Engineer: The target is an archaeal leucine-rich repeat domain-containing protein: MELVTYRGEQISKQEAYALWKIEEQINEVPEFIIEGHQVVRLNLANASLHDLKLLTPLTHLKKLHLRYTAVDDLSPLTPLTNLQELHLGGTSVSDISPLRELKQLRYLGLRYTYVSDVAPLKDLPHLELVDLVGTMVPKRDAKLDELRSKGVEVII

The starting minibinder is: QPPRGETERMDLIERLSKEFFTKEVEKVKDLADYSDEEVKAAAEEAKKKFMEKYPGITLPNQVYNMAKWYFVKGRKERREEARRRRQ

Modelled complex:
Amino acid sequence: MELVTYRGEQISKQEAYALWKIEEQINEVPEFIIEGHQVVRLNLANASLHDLKLLTPLTHLKKLHLRYTAVDDLSPLTPLTNLQELHLGGTSVSDISPLRELKQLRYLGLRYTYVSDVAPLKDLPHLELVDLVGTMVPKRDAKLDELRSKGVEVII
Amino acid sequence: QPPRGETERMDLIERLSKEFFTKEVEKVKDLADYSDEEVKAAAEEAKKKFMEKYPGITLPNQVYNMAKWYFVKGRKERREEARRRRQ
Repeated sequence: MELVTYRGEQISKQEAYALWKIEEQINEVPEFIIEGHQVVRLNLANASLHDLKLLTPLTHLKKLHLRYTAVDDLSPLTPLTNLQELHLGGTSVSDISPLRELKQLRYLGLRYTYVSDVAPLKDLPHLELVDLVGTMVPKRDAKLDELRSKGVEVII
Repeated sequence: QPPRGETERMDLIERLSKEFFTKEVEKVKDLADYSDEEVKAAAEEAKKKFMEKYPGITLPNQVYNMAKWYFVKGRKERREEARRRRQ
């Protein structure tokens, strides 16, 4: 694994380059945590980020915070199959169908989004909690009862 | 890395946003007829008013996203009300 220095940390070359591109778009240093020279946690909450394609090289991410960014298209997240925590509150997200691929998800925050259909979450085997406060999901939606029956805590 | 006080700040802004943007939405009589572009413009104007009222706020992206959410919700509710009145 080829290593370079990014902001005082030794990181794999591919992931350091991704962080550099993210820094250029958001005009600030992204907050990150590494394990084994790979980025495992990235906090971009309130950053001026709109293009999730910049994150696709960060395939070791376990935790991703995107609250109050301008993101809406989640399709670039599909290769990030190690994601366990994803926080999308206050974004422009409405279509969560790409999240069907994220089989490791345990915690999902969607508050104050435009999400109306939680069907993509039905087969996520490790999901523990979903935050749907201030979404467009009806409170008596039968799909919520299906999630609860599988042990998912639904905050709505 | 040390945790940020981010949750506390976001929670405060969420509470202020509810009070402030509910009132801004009420001022727009023809909101049901707004296009997406008109909703975005209204949200931007309301964000400016919010930032003027709370000049210590440093999270303009959150403020805009909250403003937009309230205008989108308000438009949806008025379109539903208008549909019921026609039936």

Where does it sit?

Analyst: Mainly on target loops carrying N46, R67, Y68 and R111 through Y114, which it meets with helices 1 and 3 and the loop before helix 3. These structures and outcomes are model predictions, so experiments could differ.

Engineer: Binder Q1, in the opening loop, has no lasting target contact. Should we expect Q1M to improve binding?

Analyst: No meaningful change is predicted. Methionine finds no steady partner either, so the starting design remains the parent, the one to beat.

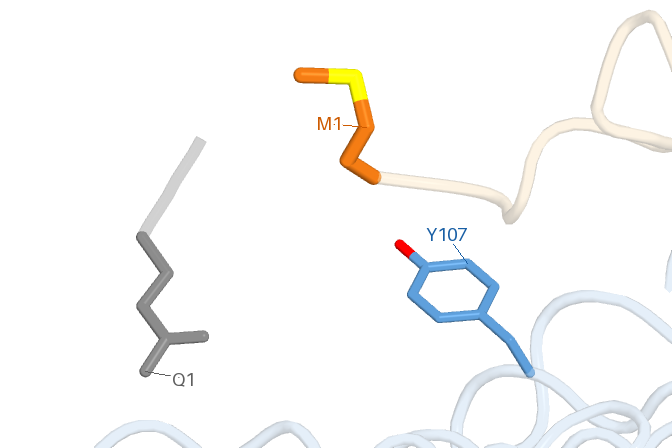
Q1M near target Y107, with the old binder overlaid on the new pose, the old side chain gray, the new one orange and the target blue. These views use one predicted model apiece and draw its polar contacts as dashes; the text follows the consensus of the predictions, so the two can differ.

Engineer: W69, in helix 3, rests against target Y112, T113, Y114 and G134, hydrogen-bonding to the T113 and G134 backbones. How does W69M affect affinity?

Analyst: Predicted affinity falls sharply. Methionine keeps only the two tyrosines, and binder N65 loses its bond to target T69. The indole's breadth and hydrogen bonding probably both matter.

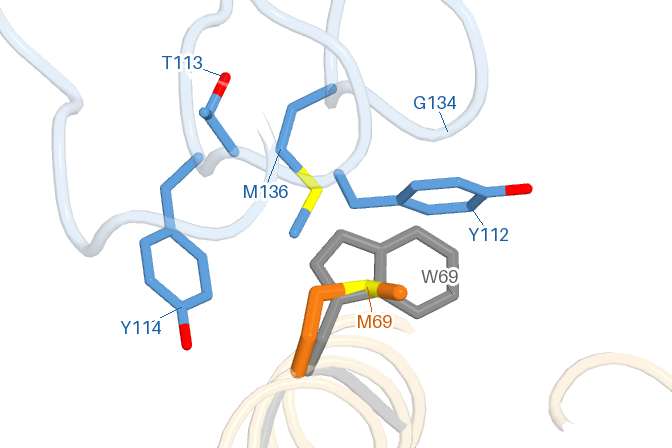
W69M with target Y112, T113, Y114, G134 and M136.

Engineer: Loop residue L59 leans on target N46. Would L59T beat the parent?

Analyst: Probably not; it is predicted to fall far short. Threonine only grazes N46, apparently lacking the reach, and a new backbone bond from binder W69 to target Y114 doesn't compensate.

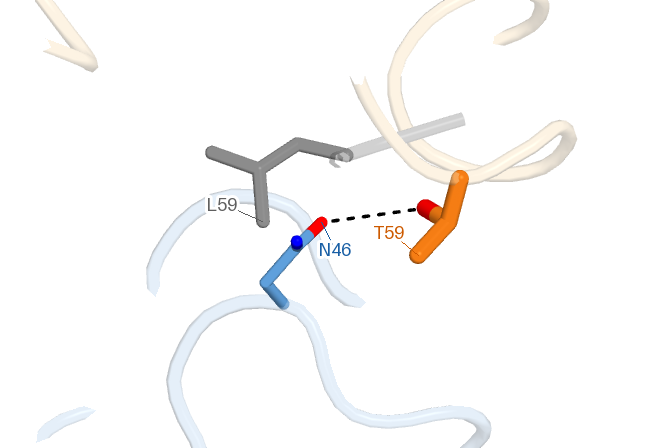
L59T beside target N46.

Engineer: K76, in helix 3, brushes target M136. Should K76E help?

Analyst: Expect no real change. Glutamate has no steady contact, while binder K73 picks up M136. This edge seems to tolerate either charge.

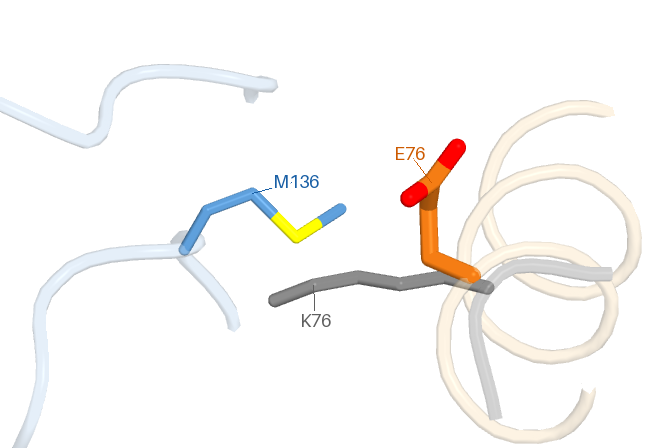
K76E beside target M136.

Engineer: L59 touches target N46, and M66, in helix 3, lies against target Y68 and Y112. What do L59I and M66Y do together?

Analyst: Predicted affinity drops steeply, and the binder has no reliable placement. Branching at 59 or bulk at 66 might spoil the fit, but neither can be singled out.

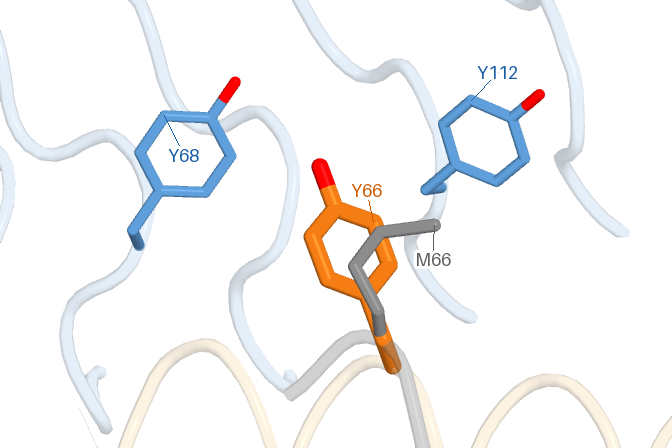
M66Y with target Y68 and Y112.

Engineer: E14, in helix 1, salt-bridges target R67 and R111, hydrogen-bonds to Y68 and touches Y112. Would E14D win, paired with L59F at the target N46 contact?

Analyst: It is predicted to lose. Phenylalanine still meets N46, but aspartate keeps only the Y68 bond. Losing both salt bridges is a plausible cause, though L59F may contribute.

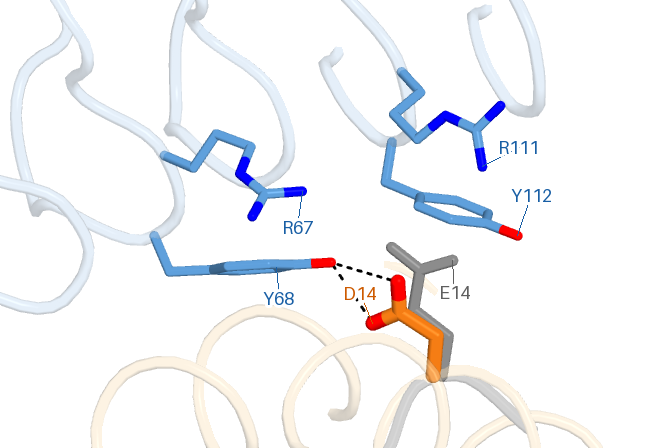
E14D with target R67, Y68, R111 and Y112.

Engineer: Loop residue E6 grazes target A45 and N46, while Y70, in helix 3, has no steady partner. Should E6Q with Y70F improve things?

Analyst: Yes, improvement is expected, and this becomes the parent. Q6 skims target A45 and F70 skims Y112, which explains little. Shedding a charge or a hydroxyl could make burial easier, but the round doesn't separate them.

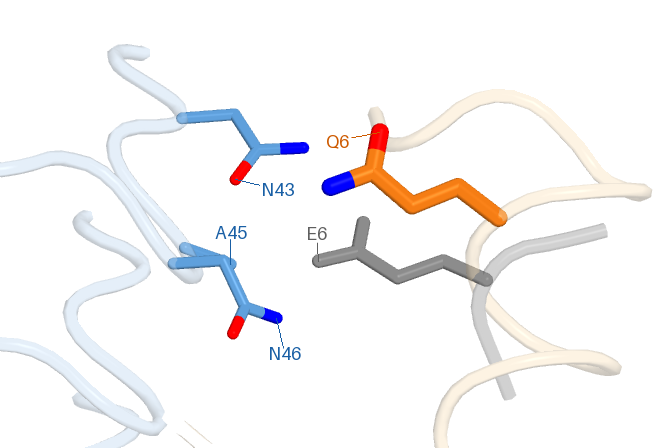
E6Q with target N43, A45 and N46.

Engineer: P2, in the opening loop, rests on target N43. What is the effect of P2N?

Analyst: Nothing discernible in predicted affinity. Asparagine lets go of N43, suggesting that contact is dispensable. The parent stays.

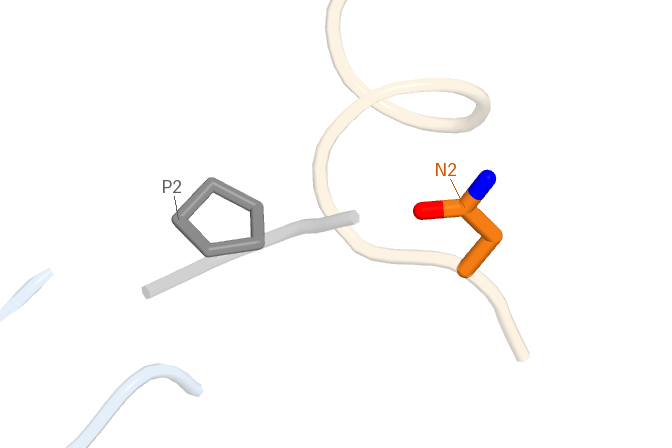
P2N, with the old binder overlaid on the new pose and no target residue close enough to draw.

Engineer: M10, in helix 1, lies against target A45 and Y68. Would M10E outdo the parent?

Analyst: Most likely, according to the prediction, and it is carried forward. Glutamate still touches target Y68, hydrogen-bonds to N46 and salt-bridges R67, while binder E14 gives up R67 and Y68. Binder P3 now meets target R111, and binder R4 pairs with target E85 and touches Y107. A long acid seems to suit this polar spot, and the opening loop's engagement may add to the gain.

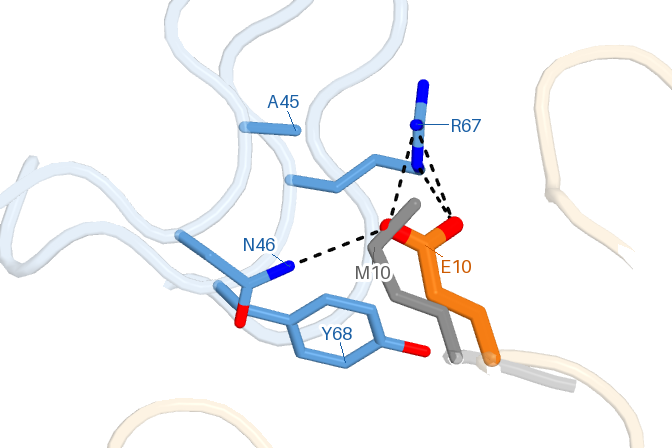
M10E with target A45, N46, R67 and Y68.

Engineer: E24, in helix 1, has no lasting target contact. Should E24Q improve binding?

Analyst: No, expect about the same. Glutamine also stays off the target, so the charge here probably matters little.

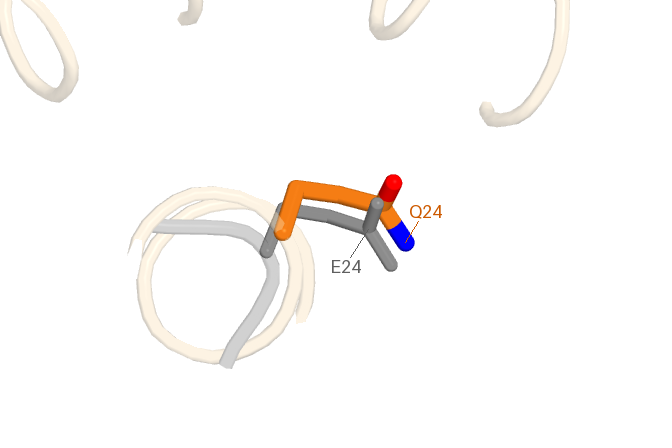
E24Q, with no target residue close enough to draw.

Engineer: In this parent, Q6 hydrogen-bonds to target Y68, and K73, in helix 3, touches target M136. How do Q6Y and K73R affect affinity?

Analyst: Predicted affinity holds level, so neither is kept. Tyrosine lies against target R67, Y68 and R111, and arginine retains M136. The added packing may simply offset the lost hydrogen bond.

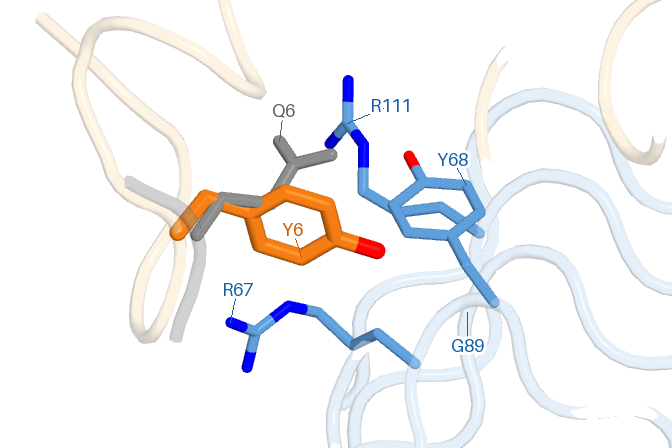
Q6Y with target R67, Y68, G89 and R111.

Engineer: E10 bonds to target N46 and R67 and touches Y68. Would E10F come out ahead?

Analyst: Probably not; weaker binding is predicted. The ring covers target A45, N46, R67 and Y68 but replaces neither polar bond. Binder P3 and R4 lose their contacts, despite gains at binder Q6, E14 and K76. Hydrophobic coverage seems a poor substitute here.

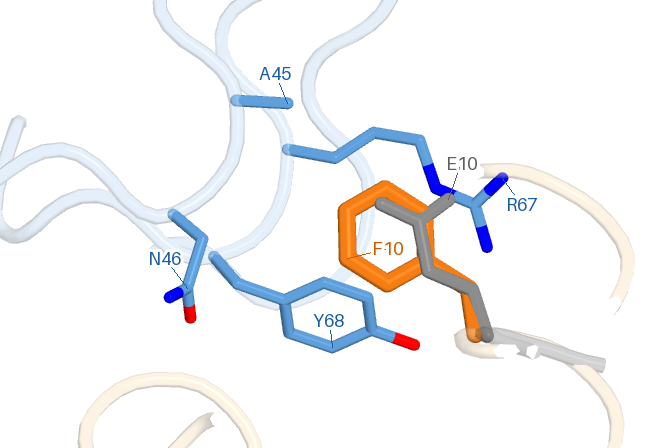
E10F with target A45, N46, R67 and Y68.

Engineer: Take E10 again, with those same partners, and V72, which touches target Y114 from helix 3. Should E10D with V72I help?

Analyst: No, expect a decline. Isoleucine retains Y114, but aspartate holds only target R67. Binder Q6 trades its target Y68 bond for contact with R67, and binder N61 loses its bond to target N46. The shorter acid may lack reach, though V72I isn't cleared.

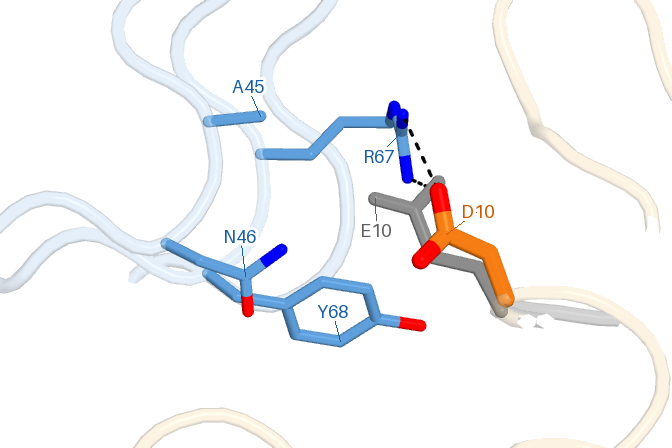
E10D with target A45, N46, R67 and Y68.

Engineer: Q62, in helix 3, bonds to target N46 through its backbone, and both touches and hydrogen-bonds to target Y68. What does Q62N do?

Analyst: Predicted affinity decreases. Asparagine still touches Y68 but loses both bonds, although binder W69 gains a backbone bond to target Y114. Glutamine's extra carbon probably sets the right spacing.

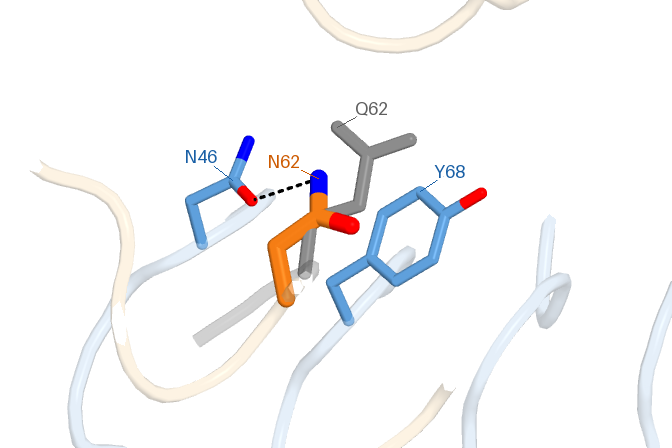
Q62N with target N46 and Y68.

Engineer: W69 now covers target M136 as well as Y112 through Y114 and G134, with its two bonds intact. Would W69I beat the parent?

Analyst: It is predicted to fall short. Isoleucine touches target G90, Y112 and Y114 without hydrogen bonding. Binder K73 loses target M136, while binder E14 regains Y68. As with methionine, hydrophobicity alone appears insufficient.

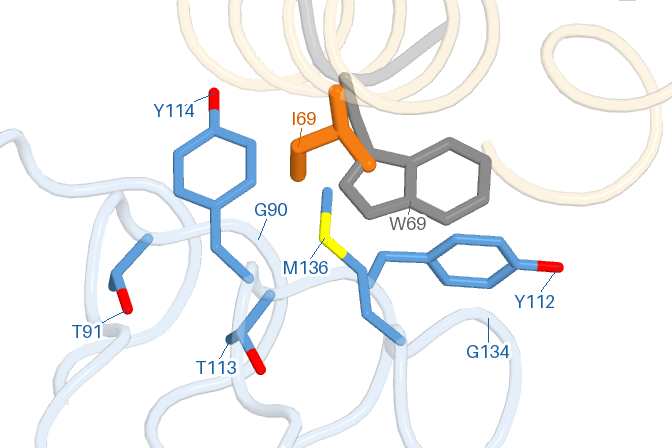
W69I with target G90, T91, Y112, T113, Y114, G134 and M136.

Engineer: E14 salt-bridges target R111 and touches Y112. N65, in helix 3, bonds to the target's T69 and G90 backbones. Should E14Q with N65Q improve binding?

Analyst: No meaningful change is expected, so the parent stands. Q14 hydrogen-bonds to R111 and retains Y112, while Q65 swaps its bonds for contact with target Y68. Binder K68 gains a bond to target S92, and binder F70 leaves Y112. Gains and losses may cancel.

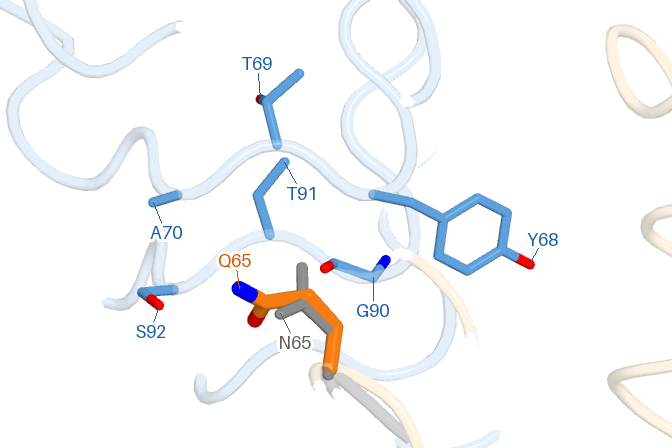
N65Q with target Y68, T69, A70, G90, T91 and S92.

Engineer: F70 rests against target Y112 in the parent. What is the effect of F70Q?

Analyst: Predicted affinity falls sharply, and no dependable pose emerges. With no contacts to read, the cause is uncertain. Both tyrosine and phenylalanine allow a pose, so a ring here may support the interface or the binder's own fold.

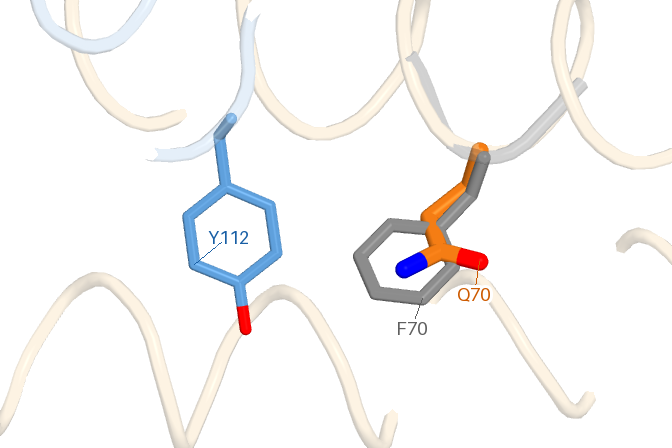
F70Q near target Y112, with the variant overlaid on the earlier design's pose.

Engineer: Which design is best overall?

Analyst: The one carrying E6Q, M10E and Y70F, predicted to bind far better than the start, with a confidently modelled interface: QPPRGQTEREDLIERLSKEFFTKEVEKVKDLADYSDEEVKAAAEEAKKKFMEKYPGITLPNQVYNMAKWFFVKGRKERREEARRRRQ

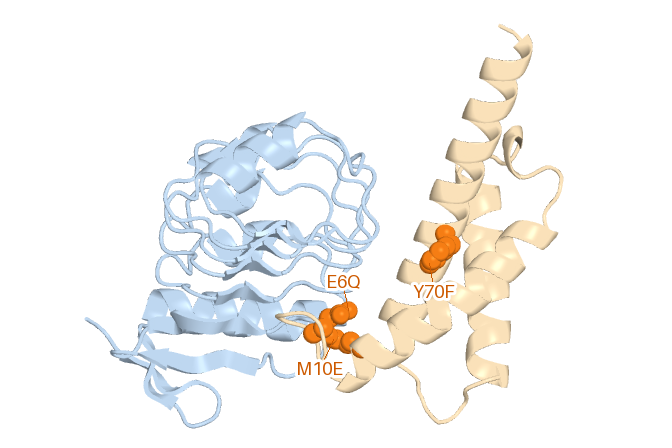
The whole final complex, with the target pale blue, the binder pale orange and side chains that differ from the start as orange spheres.

Engineer: What does this target want from a binder?

Analyst: The predictions favor tryptophan at binder 69, spanning target Y112 to M136 at the loop tips, and an aromatic ring at 70. They favor glutamate at 10, bridging target N46 and R67, glutamine at 62 against target Y68, and leucine at 59 on target N46. Binder M66 and a long polar side chain at 14 are worth keeping, though those are tested only in pairs. Binder positions 1, 2, 24 and 76 look tolerant, and 6, 65 and 73 accept some paired changes. The predictions argue against shortening side chains that make polar bonds, trading those bonds for hydrophobic contact at 10 or 69, and removing the ring at 70.